# Side-chain changes in a minibinder against holo-[acyl-carrier-protein] synthase

The target was bacterial holo-[acyl-carrier-protein] synthase, which attaches a phosphopantetheine group to acyl carrier protein. The site lay mainly on its β-strands, where hydrophobic side chains mixed with polar groups. The starting binder had 74 residues and met this surface with two strands and two helices.

Target sequence: MVVKGIGIDLIEVERIRRAINRRPVGFRRRVFTPAEWEYCHGGGKVDYAALAARFAAKEAVFKALGCGWRQIPWREVEVQKGALGEPLVRLGPRAQALAREKGIEEILISLSHTREYAVAQVVAQGKE

Starting binder sequence: MSSEEILLKSGFRVVEPEAQLIEEGKKIRKIIIGYLLNKKGKKKVVEVEVNPKDITSEELQELFKKKFEEVYNQ

Structure prediction before any mutation:
């Protein structure tokens, strides 16, 4: 397996908080899947840092899939938890097709946040 | 050829991606972005020391691409 692309994104949590609150349809629902929203929305309190990390992950996936690629809807990239609690990425059909065109067989992610910032790294890998 | 094209053609591998913001007091001092095998097969960490307030996301992307190349060639 060799690296086919890398993406790194850094975002201010407050920017995501403002965007979610000002544009609940045009931003929040367009960007985050229901599962992502439910995971980051517990007991009526929104975890904006966790949402910002997921936004950074989506941006990092787009970067790893390469410059000049077609616009892919945000919800085509879903951040999930694996059986051991590890972050995973699920790609929708359009994103999957693009990854296959680039010879990408797996996408690895890592994300972290503080109160003020979130960061995500994506590594897209494939054979040869 | 861009730095990204050169790096990707080298056949380097990332062993484990790891994005971590490290705080010192109330300031973020480091961003650790994973581990790679360098050209000698040694596992190395890729990290940068920046204040997130002082760098854009696009600048960070370019800085890490350069860091990946530097660490790979160690």

All structures and binding outcomes described here were computed predictions, with no laboratory measurements behind them. Target residues are labelled as such, and all others belong to the binder.

## 1. Position 17

The first variant had alanine in place of Pro17, a first-strand residue that rested against target Leu108. By the model, it was far more likely to bind than the start, and it became the best design so far. Ala17 formed a backbone hydrogen bond to target Ser110, while Val14 took over the contact with target Leu108. Proline lacks an amide hydrogen, so restoring one probably let the strand bond more fully to the target.

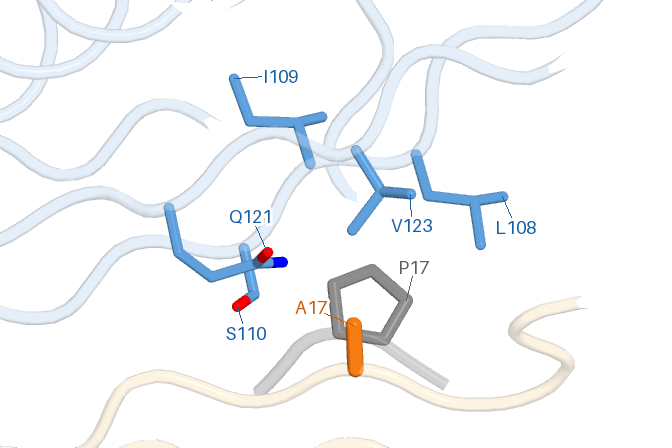
Alanine (orange) in place of Pro17 (gray), with target residues including Leu108 and Ser110 in blue. Throughout, dashed lines are the polar contacts of just the one model drawn; some don't hold up in repeat predictions, and the text doesn't count them.

## 2. Position 13

Lysine was put in place of Arg13, which touched target Met1 from the first strand and formed a salt bridge with target Glu106. Predicted binding became less likely. Lys13 still reached target Met1, but the salt bridge and the Ala17 hydrogen bond disappeared. The shorter side chain apparently gave up an interaction while offering little in return.

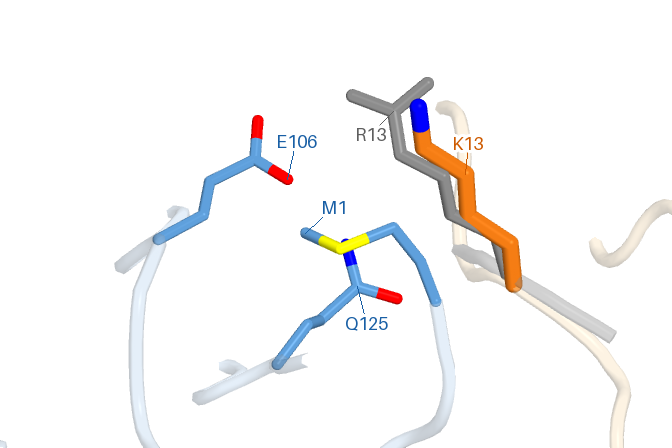
Lysine in place of Arg13, near target Met1 and Glu106.

## 3. Positions 28, 33 and 53

This variant combined histidine in place of Ile28, tyrosine in place of Ile33 and isoleucine in place of Lys53. In the second strand, Ile28 had no lasting contact and Ile33 met target Ile8; loop residue Lys53 grazed target Tyr117. The model judged binding far less likely. The new side chains only brushed the target, and exchanging the packing of Ile33 for a bulky ring may have contributed.

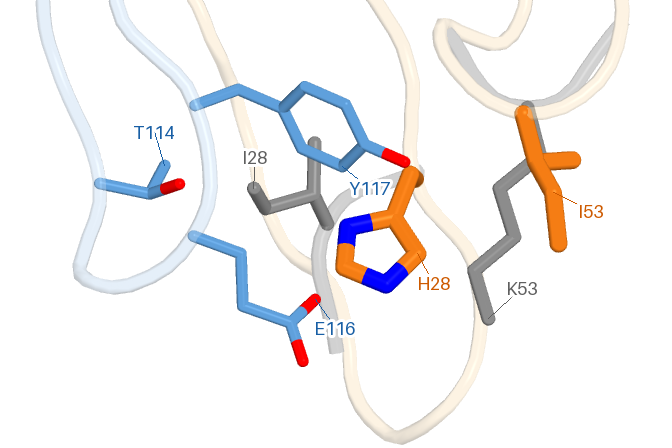
Histidine in place of Ile28 and isoleucine in place of Lys53, near target Glu116 and Tyr117.

## 4. Positions 21, 35 and 52

Glutamate went in place of Leu21, phenylalanine in place of Tyr35 and aspartate in place of Pro52. First-strand Leu21 had a backbone hydrogen bond to target Ser112 and nestled among target His113, Tyr117, Ala118 and Val119. Tyr35 hydrogen-bonded to target Gln121, and Pro52 lay against target Leu10 and Tyr117. Binding was predicted to be far less likely. The binder could not be placed reliably, so any penalty for bringing charges into hydrophobic contacts remained conjecture.

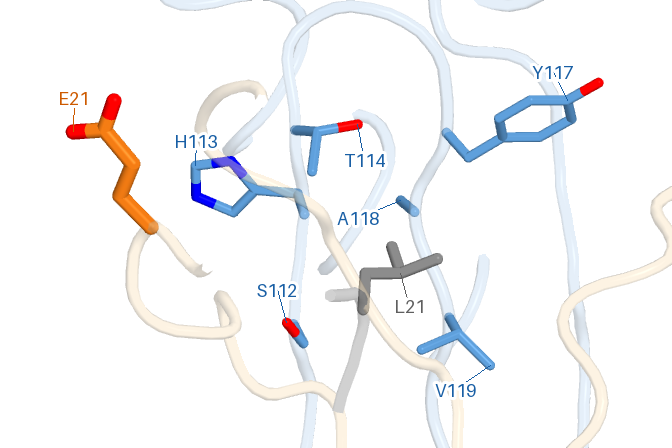
Glutamate in place of Leu21, overlaid on the earlier pose near target Ser112, Tyr117 and Val119.

## 5. Positions 21 and 28

Tyrosine in place of Leu21, in the niche beside target Val119, accompanied glutamate in place of the unengaged Ile28. The variant was far less likely to bind, by the model. Tyr21 lay against target Thr114 and Tyr117 without the backbone bond to target Ser112, and Glu28 found no partner. The ring may have been too large for the niche.

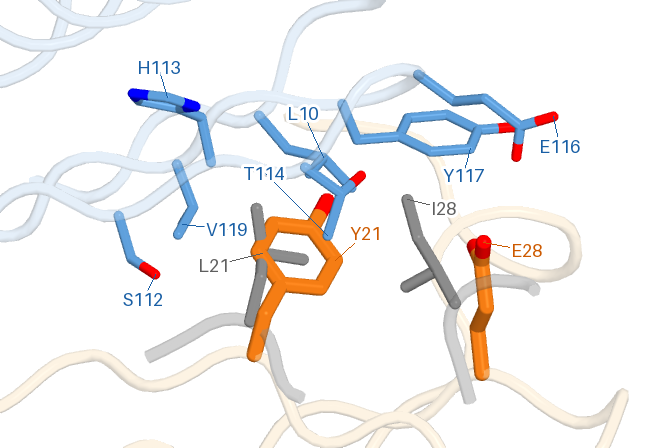
Tyrosine in place of Leu21 and glutamate in place of Ile28, near target Ser112, Thr114 and Tyr117.

## 6. Positions 28, 31 and 33

The second strand received methionine in place of both Ile28 and Ile31, and leucine in place of Ile33. Ile31 had touched target Leu10, and Ile33 target Ile8. The modelled chance of binding fell. Met28 reached target Thr114 and Tyr117, Met31 added target Val119, and Leu33 moved to target Val119 and Gln121. These contacts did not explain the decline, although losing β-branched residues, which favor strands, might have.

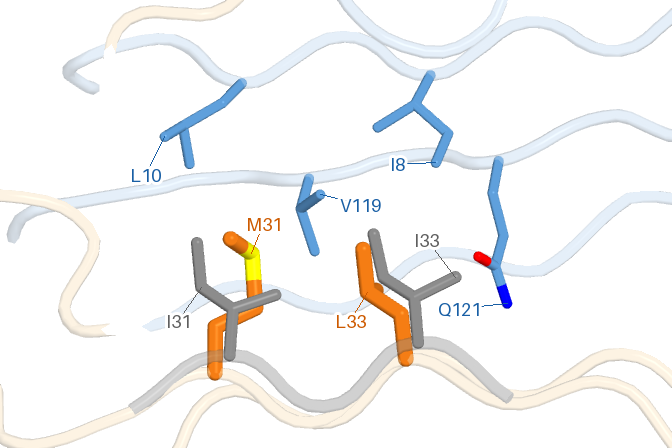
Leucine in place of Ile33 and methionine in place of Ile31, near target Ile8, Leu10 and Val119.

## 7. Positions 60 and 68

The second helix took phenylalanine in place of Leu60, which covered target Ile8 and Leu10, and aspartate in place of Phe68, which covered target Val3 and Ile6. The model found this variant less likely to bind. The binder shifted, with Phe60 reaching a patch around target Phe27 and Phe55 and Asp68 left unengaged. The move cost Leu21 its backbone bond, and such losses probably outweighed the new packing.

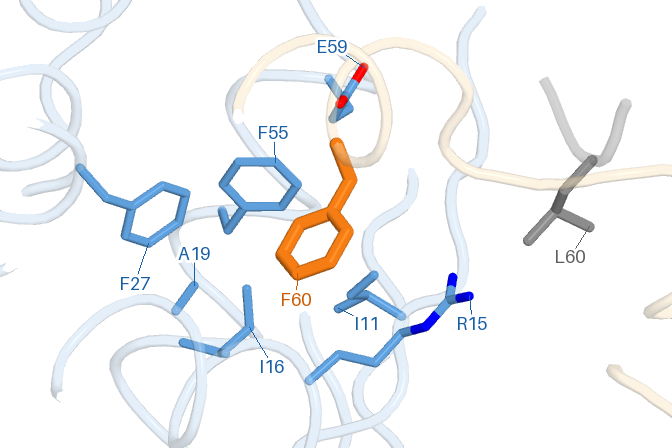
Phenylalanine in place of Leu60 near target Phe27 and Phe55, with the old binder overlaid on the new pose.

## 8. Positions 8, 33 and 68

The changes were isoleucine in place of first-helix Leu8, valine in place of Ile33 and leucine in place of Phe68. Leu8 had skimmed target Val2 and Val3, while Ile33 met target Ile8 and Phe68 met target Val3 and Ile6. Binding came out less likely in the model. Ile8 of the binder reached target Lys4 and Val33 stayed packed, but Leu68 only grazed target Ile6. That thinner contact and the loss of the Ala17 hydrogen bond were possible causes.

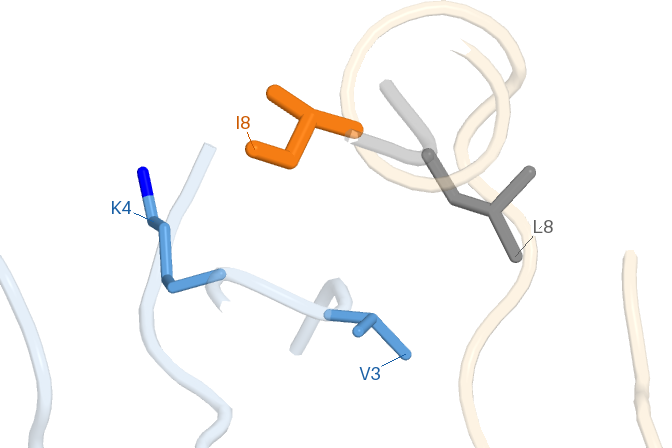
Isoleucine in place of Leu8, near target Val3 and Lys4.

## 9. Positions 13 and 30

Tyrosine in place of Arg13, the partner of target Met1 and Glu106, came with leucine in place of Lys30, which had no lasting contact. By the model, binding became far more likely, and both changes joined Ala17 in the best design so far. Tyr13 kept target Met1 without the salt bridge, and second-strand Leu30 settled onto target Leu10 and Val119. Glu18 gained a backbone bond to target Gln121 as Ala17 lost its own to target Ser110. The hydrophobic packing plausibly helped, but neither change was tested alone.

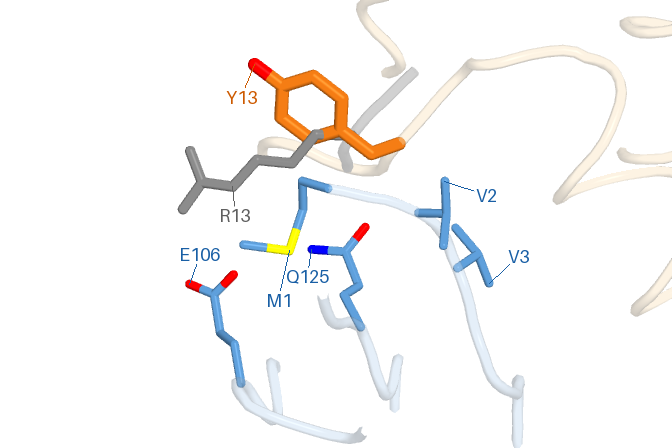
Tyrosine in place of Arg13, near target Met1, Val2 and Glu106.

## 10. Positions 52 and 55

The loop before the second helix received phenylalanine in place of Pro52 and valine in place of Ile55. Pro52 had rested on target Leu10 and Tyr117, and Ile55 had brushed target Leu10. The predicted likelihood of binding dropped sharply. Both positions kept their partners, although Glu23 and Ile28 lost contacts nearby. Proline's rigidity may have helped to hold this region in shape.

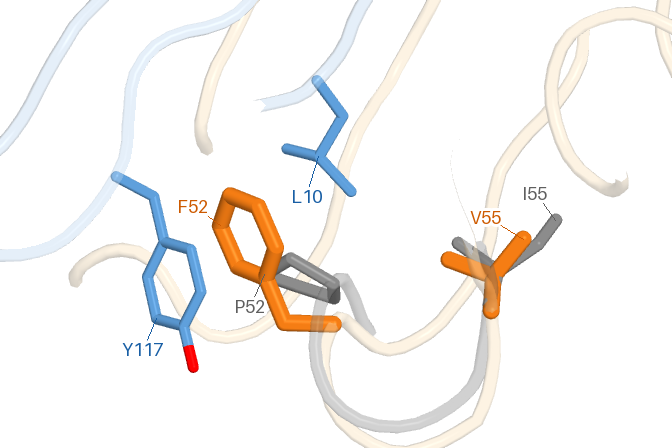
Phenylalanine in place of Pro52 and valine in place of Ile55, near target Leu10 and Tyr117.

## 11. Positions 21, 23 and 53

This variant carried tyrosine in place of Leu21 and leucine in place of both Glu23 and Lys53. Leu21 had filled its niche, Glu23 had touched target Thr114, and Lys53 had grazed target Tyr117. The model rated it far less likely to bind. The binder moved, Leu23 lost contact, and Tyr21 hydrogen-bonded to target Thr114 and Glu116 instead of target Ser112. As in variant 5, the ring seemed a poor fit.

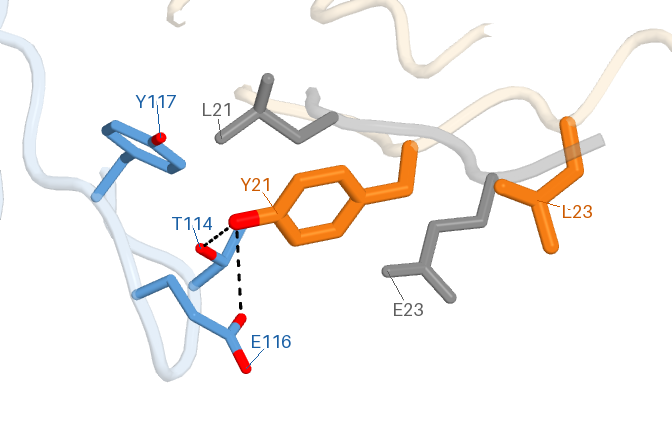
Tyrosine in place of Leu21 and leucine in place of Glu23 near target Thr114 and Glu116, with the old binder overlaid on the new pose.

## 12. Positions 57 and 64

Proline was introduced in place of Ser57, and leucine in place of Phe64. From the second helix, Ser57 had hydrogen-bonded to target Asp9, Lys63 and the Leu10 backbone, while Phe64 covered target Ile6, Ile8 and Gln121. Computed binding was less likely. Pro57 made only glancing contact, whereas Leu64 kept the same partners. A looser fit at either position could have been responsible.

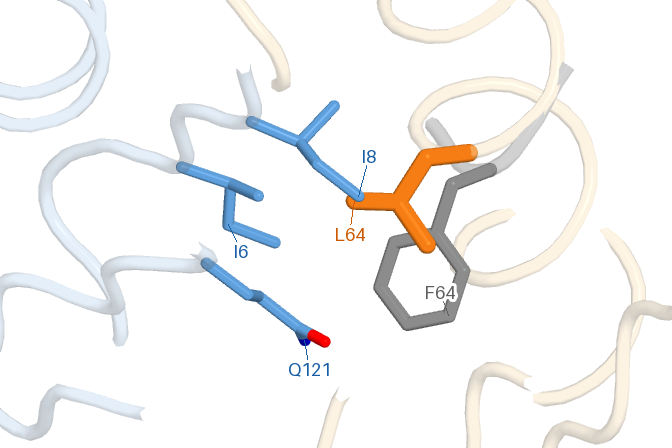
Leucine in place of Phe64, near target Ile6, Ile8 and Gln121.

## 13. Positions 18, 20 and 57

Leucine in place of Glu18 and serine in place of Gln20 accompanied lysine in place of Ser57. Glu18 had a backbone bond to target Gln121, Gln20 skimmed target Ser112 and Val119, and Ser57 bonded to target Asp9, Leu10 and Lys63. The result was less likely to bind, by the model. Leu18 retained the backbone bond, and Lys57 formed a salt bridge with target Asp9. Repulsion from target Lys63 may have offset that gain.

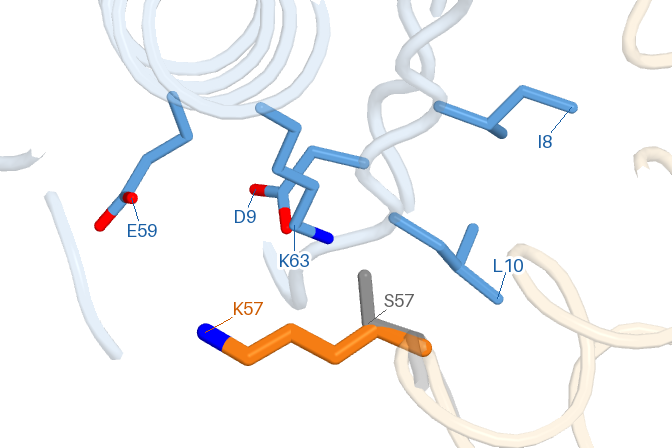
Lysine in place of Ser57, near target Asp9 and Lys63.

## 14. Positions 4 and 52

Asparagine stood in place of Glu4, which touched target Gly5 from the first helix, and lysine in place of Pro52, which touched target Leu10 and Tyr117. The model gave binding a lower chance. Asn4 made only faint contact, while Lys52 kept the proline's partners. A more flexible loop was one possible explanation.

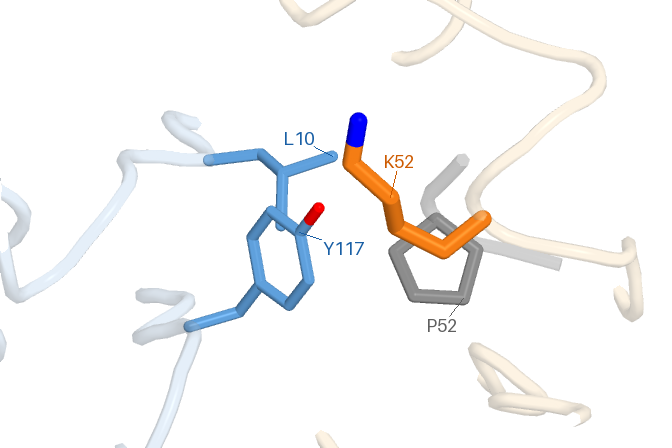
Lysine in place of Pro52, near target Leu10 and Tyr117.

## 15. Position 7

The only change was phenylalanine in place of Leu7, a first-helix residue lying on target Val3. By the model, the variant was about as likely to bind as the best design so far, and it was not kept. Phe7 touched target Ile6 as well as Val3, suggesting that there was room for a ring but little to gain from it.

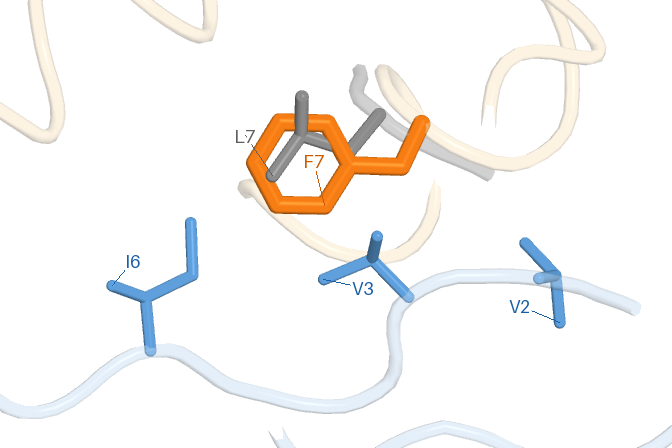
Phenylalanine in place of Leu7, near target Val3 and Ile6.

## 16. Position 19

Tyrosine was tried in place of Ala19, which sat against target Ser110 and formed a backbone hydrogen bond to it. Predicted binding became far less likely. The binder shifted, Tyr19 met target Thr114 and Glu116, and Val14 lost its backbone bond to target Gln125. The first strand probably lay too close to the target to accommodate a ring here.

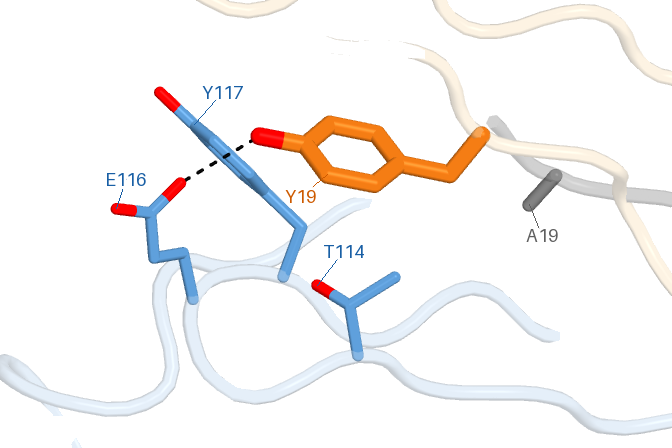
Tyrosine in place of Ala19 near target Thr114 and Glu116, with the old binder overlaid on the new pose.

## 17. Position 33

This variant had proline in place of Ile33, whose backbone now hydrogen-bonded to target Gln121. The modelled likelihood of binding fell steeply. Pro33 touched target Ser110 and lacked that bond, while Tyr13 and Val14 lost packing. Proline cannot donate a backbone hydrogen bond and probably distorted the second strand.

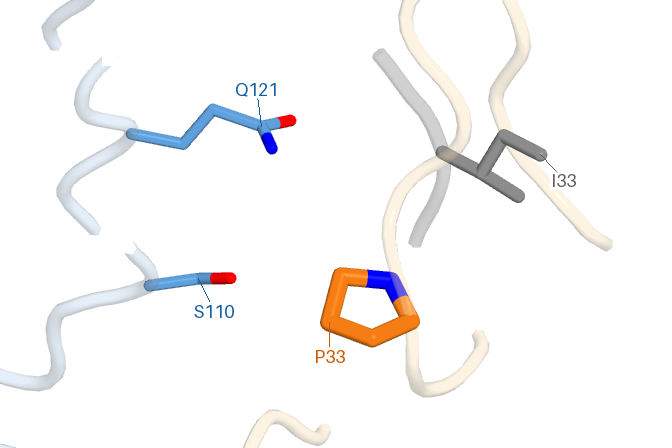
Proline in place of Ile33 near target Ser110 and Gln121, with the old binder overlaid on the new pose.

## 18. Positions 13, 19 and 33

Valine went in place of Tyr13, threonine in place of Ala19 and histidine in place of Ile33. The old residues had engaged target Met1, Ser110 and Gln121, respectively. The model considered binding less likely. Val13 added target Val2 and Thr19 gained a hydrogen bond to target Ser110, but His33 disengaged and Leu21 lost its bond to target Ser112. Those losses seemed to outweigh the gains.

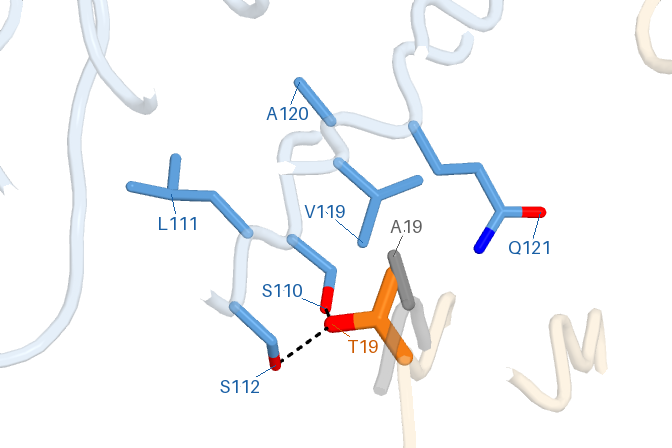
Threonine in place of Ala19, near target Ser110 and Val119.

## 19. Positions 36, 57 and 65

Phenylalanine in place of both Leu36 and Lys65, neither in lasting contact, came with alanine in place of Ser57, which bonded to target Asp9, Leu10 and Lys63. This variant was more likely to bind, by the model, and became the best design so far. Phe36 from the second strand and Phe65 from the second helix converged on target Ile6, while Ala57 fitted against target Asp9 and Leu10. Hydrophobic packing may have compensated for the lost hydrogen bonds, though no change was isolated.

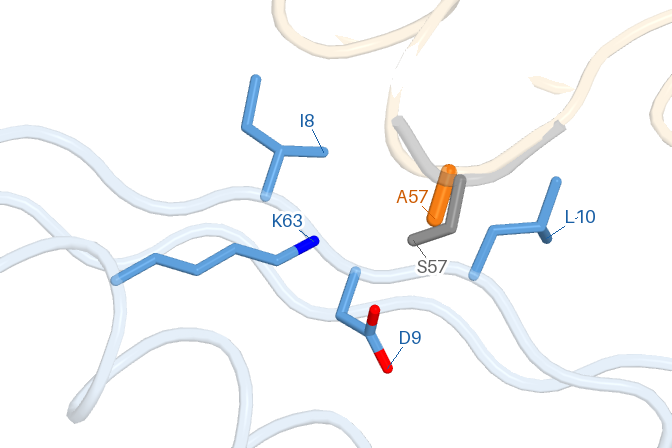
Alanine in place of Ser57, near target Asp9, Leu10 and Lys63.

## The final design and what the predictions favored

Variant 19 was the best overall and was predicted to be far more likely to bind than the start. It carried Tyr13, Ala17, Leu30, Phe36, Ala57 and Phe65, and its interface was modelled with confidence.

Final binder sequence: MSSEEILLKSGFYVVEAEAQLIEEGKKIRLIIIGYFLNKKGKKKVVEVEVNPKDITAEELQELFFKKFEEVYNQ

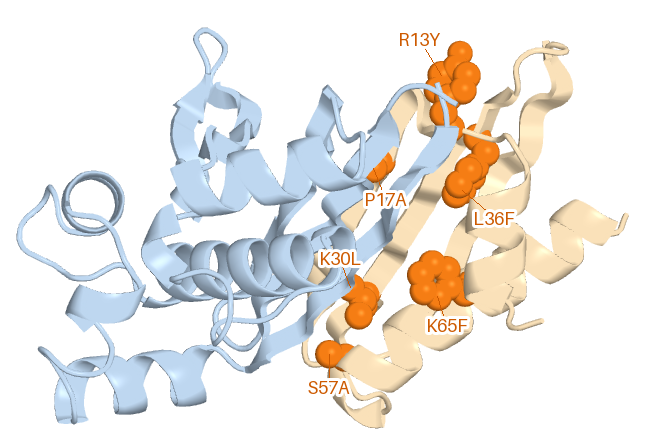
The final complex, with the target pale blue, the binder pale orange and side chains that differ from the start as orange spheres.

The predictions favored strands held close to the target by backbone hydrogen bonds: Val14 to target Gln125, Glu18 and Ile33 to target Gln121, Ala19 to target Ser110, and Leu21 to target Ser112. Single changes supported alanine over proline at position 17, alanine over tyrosine at 19, and isoleucine over proline at 33.

Around these bonds, the model preferred hydrophobic cover, although the evidence came mostly from combined changes. Leucine suited position 21, beside target Tyr117 and Val119, and position 30, over target Leu10 and Val119. Pro52 rested on target Leu10 and Tyr117, Leu60 and Phe64 covered target Ile8, and aromatic rings at 36 and 65 met target Ile6. A small residue sufficed at 57, and the salt bridge at 13 was dispensable in the final design.

The predictions disfavored proline in the contacting strands, rings at 19, 21 or 33, and variants that replaced Pro52 or put acidic side chains at hydrophobic contacts. Extra bulk was also disfavored whenever the binder shifted to accommodate it.